# Editing a minibinder against a TrfB-related DNA-binding protein

Our target is a TrfB-related DNA-binding protein from an unclassified Ideonella.

Target sequence, possibly one domain of the protein: MKMTEAQFDCIAELIRSKDPARQGARLVLLHDVPNAEAARSVGVTPQSVHRATKRFVEVHERLRRLYK

Starting minibinder: SKENQAFVDELVDKVAAKKGLSPAITAKRKERAMLKVQKYQLLLAGGRGPEFEAVEQALAEVAAQLVALGFDTEGDDDD

Co-folded model of the target and the binder:
Amino acid sequence: MKMTEAQFDCIAELIRSKDPARQGARLVLLHDVPNAEAARSVGVTPQSVHRATKRFVEVHERLRRLYK
Amino acid sequence: SKENQAFVDELVDKVAAKKGLSPAITAKRKERAMLKVQKYQLLLAGGRGPEFEAVEQALAEVAAQLVALGFDTEGDDDD
């Protein structure tokens, strides 16, 4: 899934996502950077980036259900 | 929906317990979180029309109300 920057920032504020894992999730979701590469770039484990990305995706899907 | 209200309640109540926030501040933060949900839904709909501008204005008003209640809204620690 690819988000716009505005969508990402809105979710990040809502769930209180914080760096460095937030920046890892940004690289994956906005820029299509592979998870392991994003983790190396921001200095966290791949698991940490994966968890952060999953949180964003889950919130996105929940909010999308309410869109209609 | 009940699911989004429950989601907002969980997020906001967790912070309220952690920071010892008053019921008045907590209620206003829930209003802000629901507006952020609405903002996200408008972003999914493709944009920044009059409804989006109204939500942005409402968020600014709620932020001012939070400041008036003594809540510092700057930075992640405020949210």

Every structure and binding effect we discuss is predicted by computation, and none has been measured at the bench.

## F7M

We begin in the binder's first helix with F7M, which is predicted to bind worse than the starting design. The phenylalanine rests against target R62. Methionine keeps that contact and also reaches target L63, so the contacts alone don't explain the loss. Perhaps a rigid ring fills this space better than a flexible chain. We keep F7.

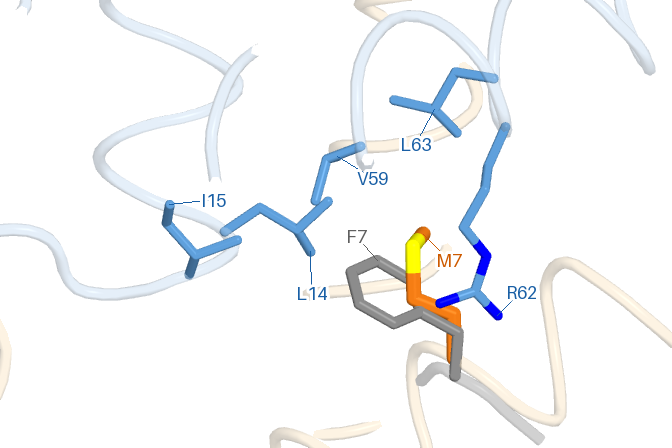
F7M, with the old side chain in gray, the new one in orange, and target L14, I15, V59, R62 and L63 in blue. The close-ups each come from a single predicted structure, whose polar contacts are dashed; the discussion ignores those that don't recur across predictions.

## L44W

Moving to the second helix, L44W brings a large predicted loss. Leucine lies against target R64 and Y67. With tryptophan, the binder cannot be placed reliably, so we have no new contacts to inspect. The double ring may simply be too bulky. L44 stays.

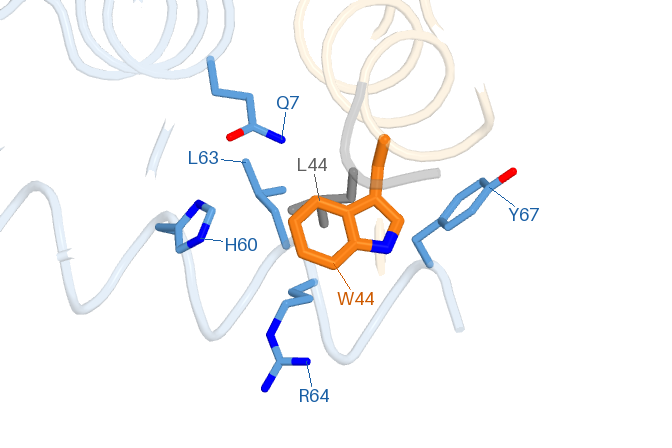
L44W beside target Q7, H60, L63, R64 and Y67.

## Q41K

One turn back along that helix, the predicted effect of Q41K is negative. Glutamine hydrogen-bonds to the backbone of target L63 and leans on target Y67. The lysine variant has no dependable bound structure, but we might suspect that a charge is costly among such nonpolar neighbors. The starting design remains the running best.

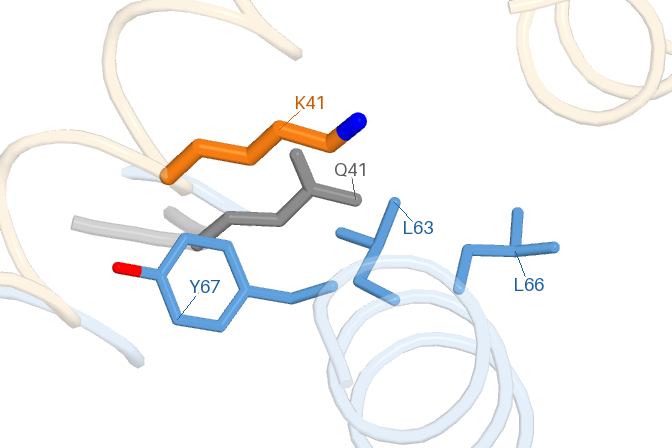
Q41K with target L63, L66 and Y67.

## Q41F

At the same position, Q41F is predicted to bind better. Phenylalanine gives up the hydrogen bond and settles against target L63, L66 and Y67. Covering this hydrophobic patch seems to be worth more than the polar bond it replaces.

Among other shifts, binder F7 reaches target L66, binder K36 hydrogen-bonds to the backbone of target E13, and binder A45 leaves target Y67. We carry Q41F forward in the running best.

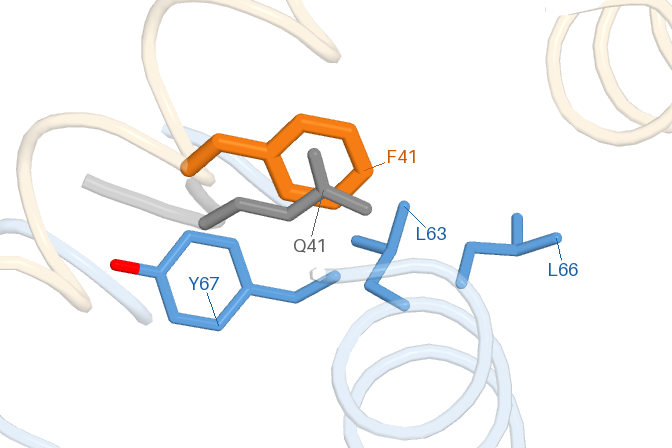
Q41F with target L63, L66 and Y67.

## T73N

Now to the binder's tail, the loop at its C-terminal end, where T73N leaves predicted binding about the same. Threonine only grazes target R16, whereas asparagine hydrogen-bonds to it through its own backbone. Meanwhile, binder L44 loses touch with target R64, and the changes may offset each other. We keep T73.

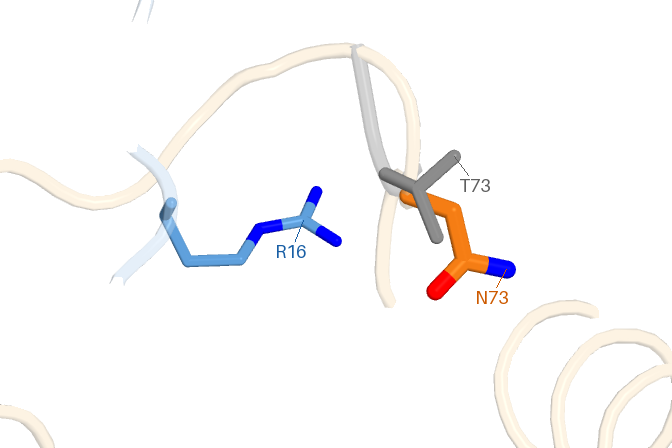
T73N near target R16.

## L11V + K39F

This variant pairs L11V in the first helix with K39F in the second, and its predicted effect is neutral. The shorter valine retains little of leucine's contact with target L14, while phenylalanine meets target C10 as lysine did.

Nearby, binder K36 trades its hydrogen bond to target E13 for a salt bridge, and binder V37 loses target L14. We can't tell whether both edits are harmless or one cancels the other. Neither is kept.

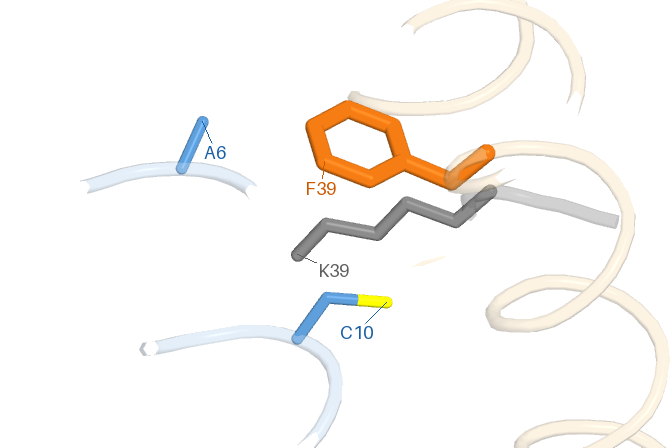
K39F beside target A6 and C10.

## F41Y

Back in the second helix, F41Y is inferior to the running best by the score. Tyrosine still lies against target L63 and Y67, and it restores a hydrogen bond to the L63 backbone. However, binder positions 41 and 7 both lose target L66, which binder E3 picks up.

Notice that glutamine and tyrosine each make that hydrogen bond, and each trails phenylalanine. This suggests that the patch prefers a wholly nonpolar side chain. F41 stays.

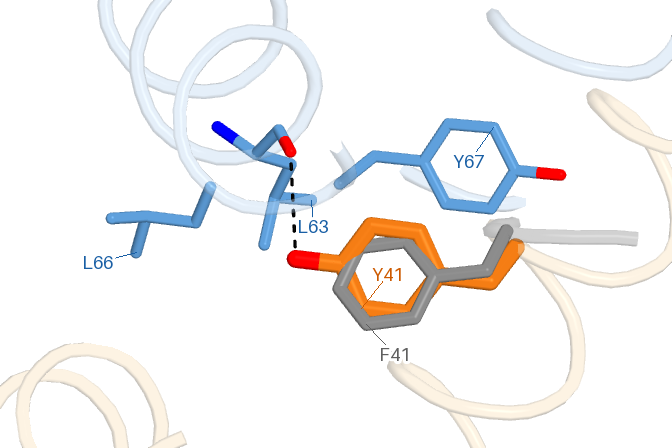
F41Y with target L63, L66 and Y67.

## V37A

V37A, in the middle of the second helix, is predicted to bind far worse. Valine spans target L14 and L63, linking the binder to two target helices. Alanine manages only a faint contact with L63. Removing just two methyl groups probably leaves a hollow at the center of the interface, so we retain V37.

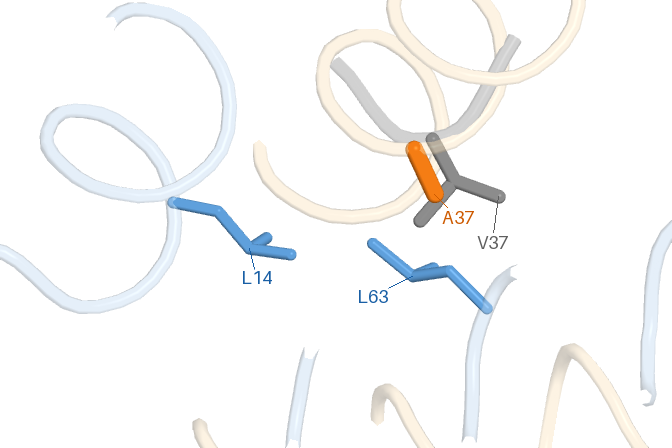
V37A with target L14 and L63.

## T73A

In the tail again, T73A makes no appreciable difference to predicted binding. Both residues merely brush target R16. With threonine, asparagine and alanine all faring alike, this side chain appears to matter little. The running best is unchanged.

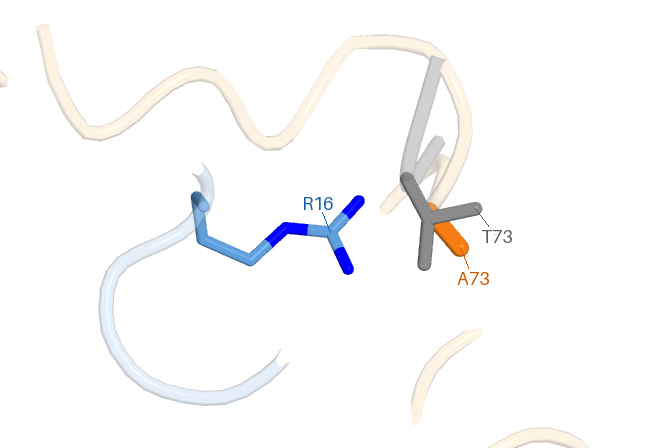
T73A near target R16.

## N4G

Near the start of the first helix, N4G gives a predicted loss. Asparagine and glycine each make only glancing contact with target L66. Elsewhere, binder E3 gains target L66, but binder F41 loses target L63 and binder L44 loses target R64. Glycine tends to destabilize helices, which could loosen the packing at a distance. We keep N4.

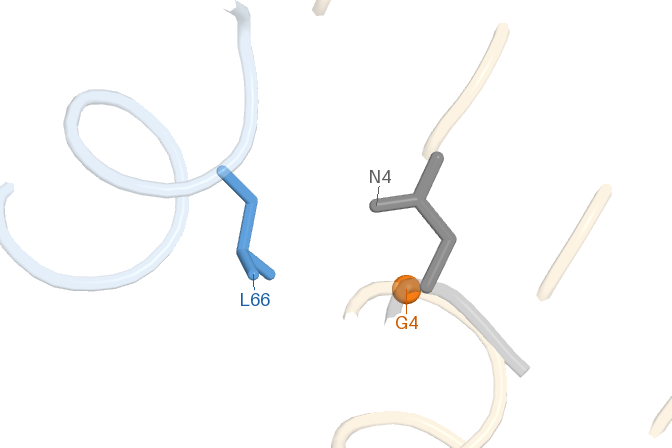
N4G near target L66.

## D78A

D78A, near the end of the tail, is about level with the running best by the score. Aspartate skims target I15, R16 and R55, while alanine sits more firmly against R16. That closer fit may make up for removing a negative charge near the arginines. The edit is not carried forward.

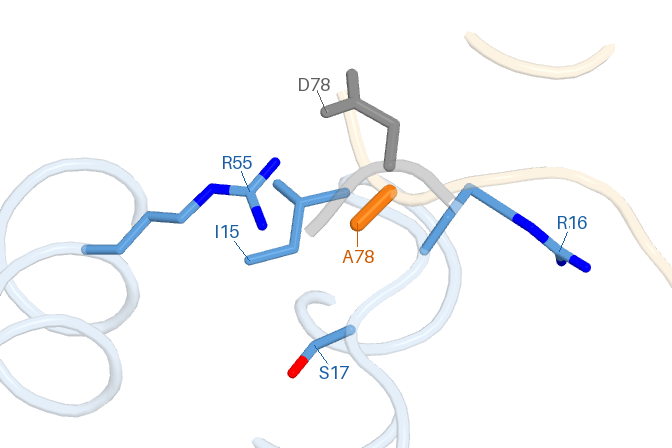
D78A with target I15, R16, S17 and R55.

## K36Y + L59I

Next we have K36Y in the second helix with L59I in the third, and together they bring a large predicted gain. Lysine contacts target E13 and L14 and hydrogen-bonds to the E13 backbone, but it also holds a positive charge close to target R16. Tyrosine removes that charge and spreads across target C10, E13 and L14. Binder R32 now engages target E13 through a salt bridge and a hydrogen bond to its backbone, and binder F71 meets target R16.

Binder position 59 has no lasting contact with the target in either form. That makes K36Y easier to rationalize, but no variant separates the edits, so the credit belongs to the pair. Both join Q41F in the running best.

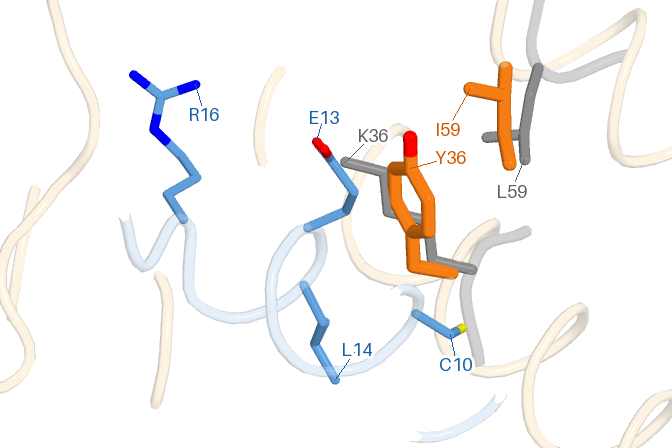
K36Y + L59I, with target C10, E13, L14 and R16.

## D77S

For D77S, in the tail, the predicted effect is positive. By this stage the aspartate has no stable partner on the target, whereas serine rests against target K18.

The neighbors adjust too. The backbone of binder T73 hydrogen-bonds to target K18, and binder D78 pairs backbone to backbone with target R16. Binder D76 gives up its own such pairing, along with its packing and salt bridge to R16, though its backbone still bonds to that residue. A small, neutral serine may let the tail settle more comfortably. D77S enters the running best.

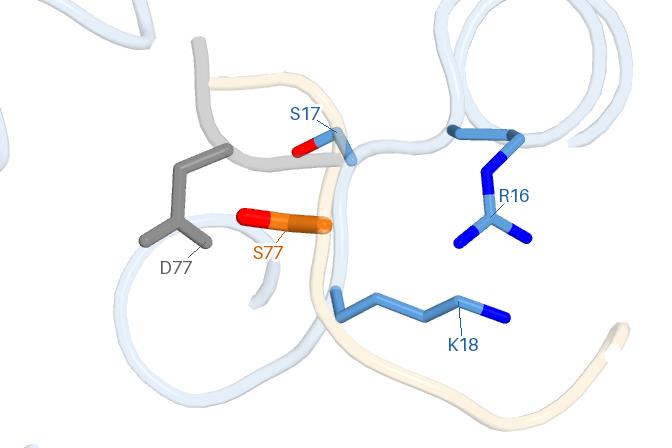
D77S beside target R16, S17 and K18.

## L11M + K39G

Combining L11M in the first helix with K39G in the second gives a variant predicted to bind worse. Leucine touches target L14 and I15, and methionine keeps only L14. Glycine surrenders most of lysine's contact with target C10, and binder L43 loses C10 as well, although binder D79 gains target R55. Thinner packing or a less stable helix could be responsible, and we can't assign the loss to either edit alone. Both are dropped.

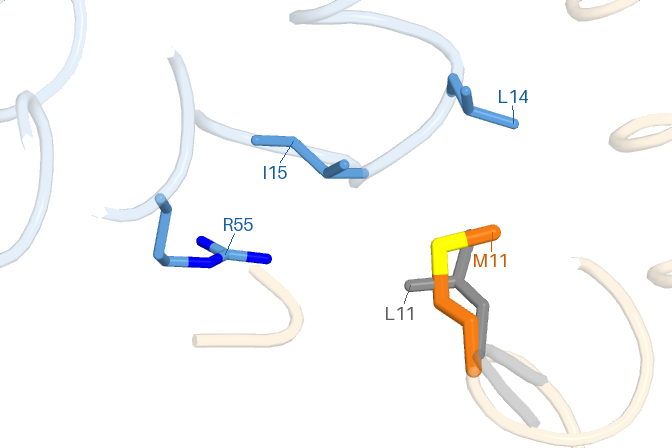
L11M with target L14, I15 and R55.

## A33E

A33E, in the second helix, has a negative predicted effect. Alanine lightly touches target L14, and glutamate only skirts target E13 and L14. Binder V37 loses target L14, and in the tail, binder D78 loses its backbone pairing with target R16 while binder D72 gains a hydrogen bond there. A larger, acidic side chain is plausibly unwelcome beside a leucine and another glutamate. We keep A33.

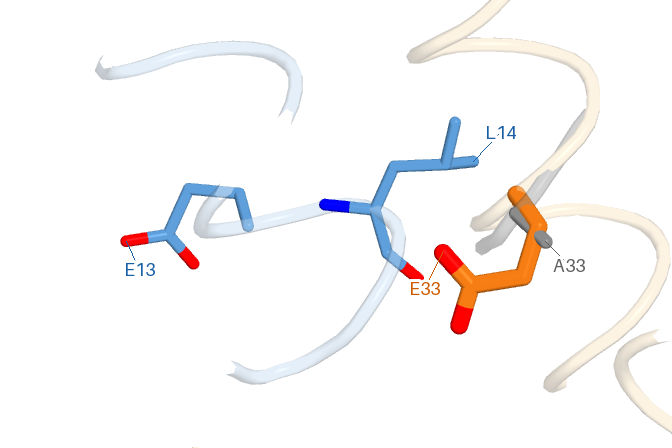
A33E near target E13 and L14.

## D79K

At the binder's C-terminus, D79K is inferior by the score. Aspartate lies loosely near target R51 and R55, and lysine puts a positive charge close to R51. Repulsion is the likely explanation, and D79 stays.

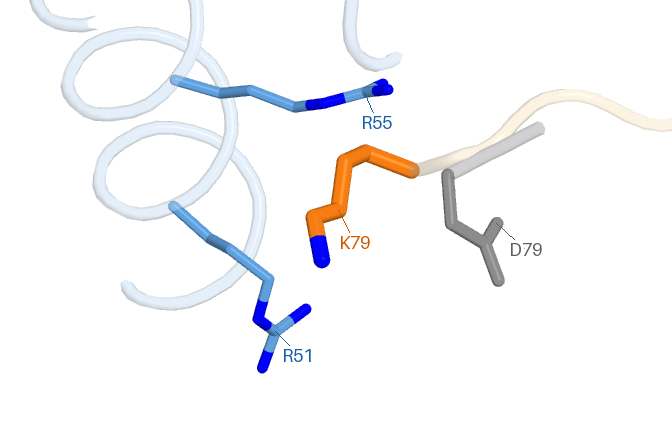
D79K with target R51 and R55.

## K36Y + Q41F + L59I + D77S

The best design overall carries K36Y + Q41F + L59I + D77S. It is predicted to bind far better than the starting design, and its interface is modelled with confidence.

Final minibinder: SKENQAFVDELVDKVAAKKGLSPAITAKRKERAMLYVQKYFLLLAGGRGPEFEAVEQAIAEVAAQLVALGFDTEGDSDD

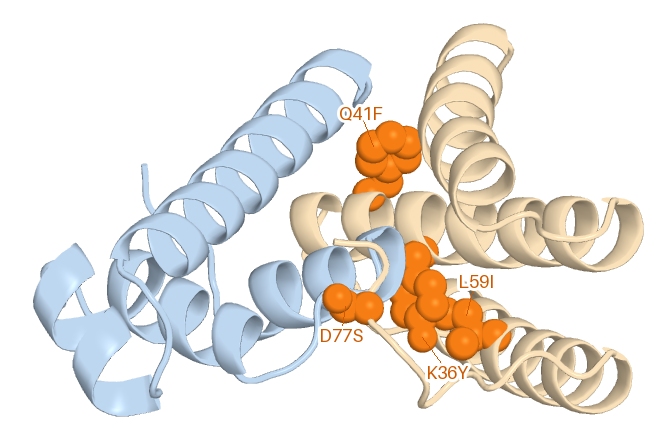
The whole final complex, with the target in pale blue, the binder in pale orange, and side chains that differ from the start as orange spheres.

So what does this target want from a binder? The predictions favor a closely fitted, largely hydrophobic face on the binder's second helix. That means valine at 37 spanning target L14 and L63, phenylalanine at 41 covering target L63, L66 and Y67, and leucine at 44 against target Y67. Tyrosine at 36 is favored too, at least together with isoleucine at 59. Binder Y40 sits centrally and hydrogen-bonds to target H60, though no variant tests it. From the first helix, the ring of F7 and the nonpolar L11 extend this face.

Around the edges, the favored design is polar. Binder E10 and R32 form salt bridges with target R62 and E13, respectively, and the tail holds target R16 and K18 largely through backbone hydrogen bonds. Within that tail, serine is preferred to aspartate at 77, while 73 and 78 tolerate the edits tried on an earlier running best.

The predictions argue against shrinking binder V37, putting tryptophan at 44 or methionine at 7, and adding a charge or polar group at 41. They also disfavor glycine at helical position 4, an acid at 33 near target E13, and a positive charge at 79 near target R51.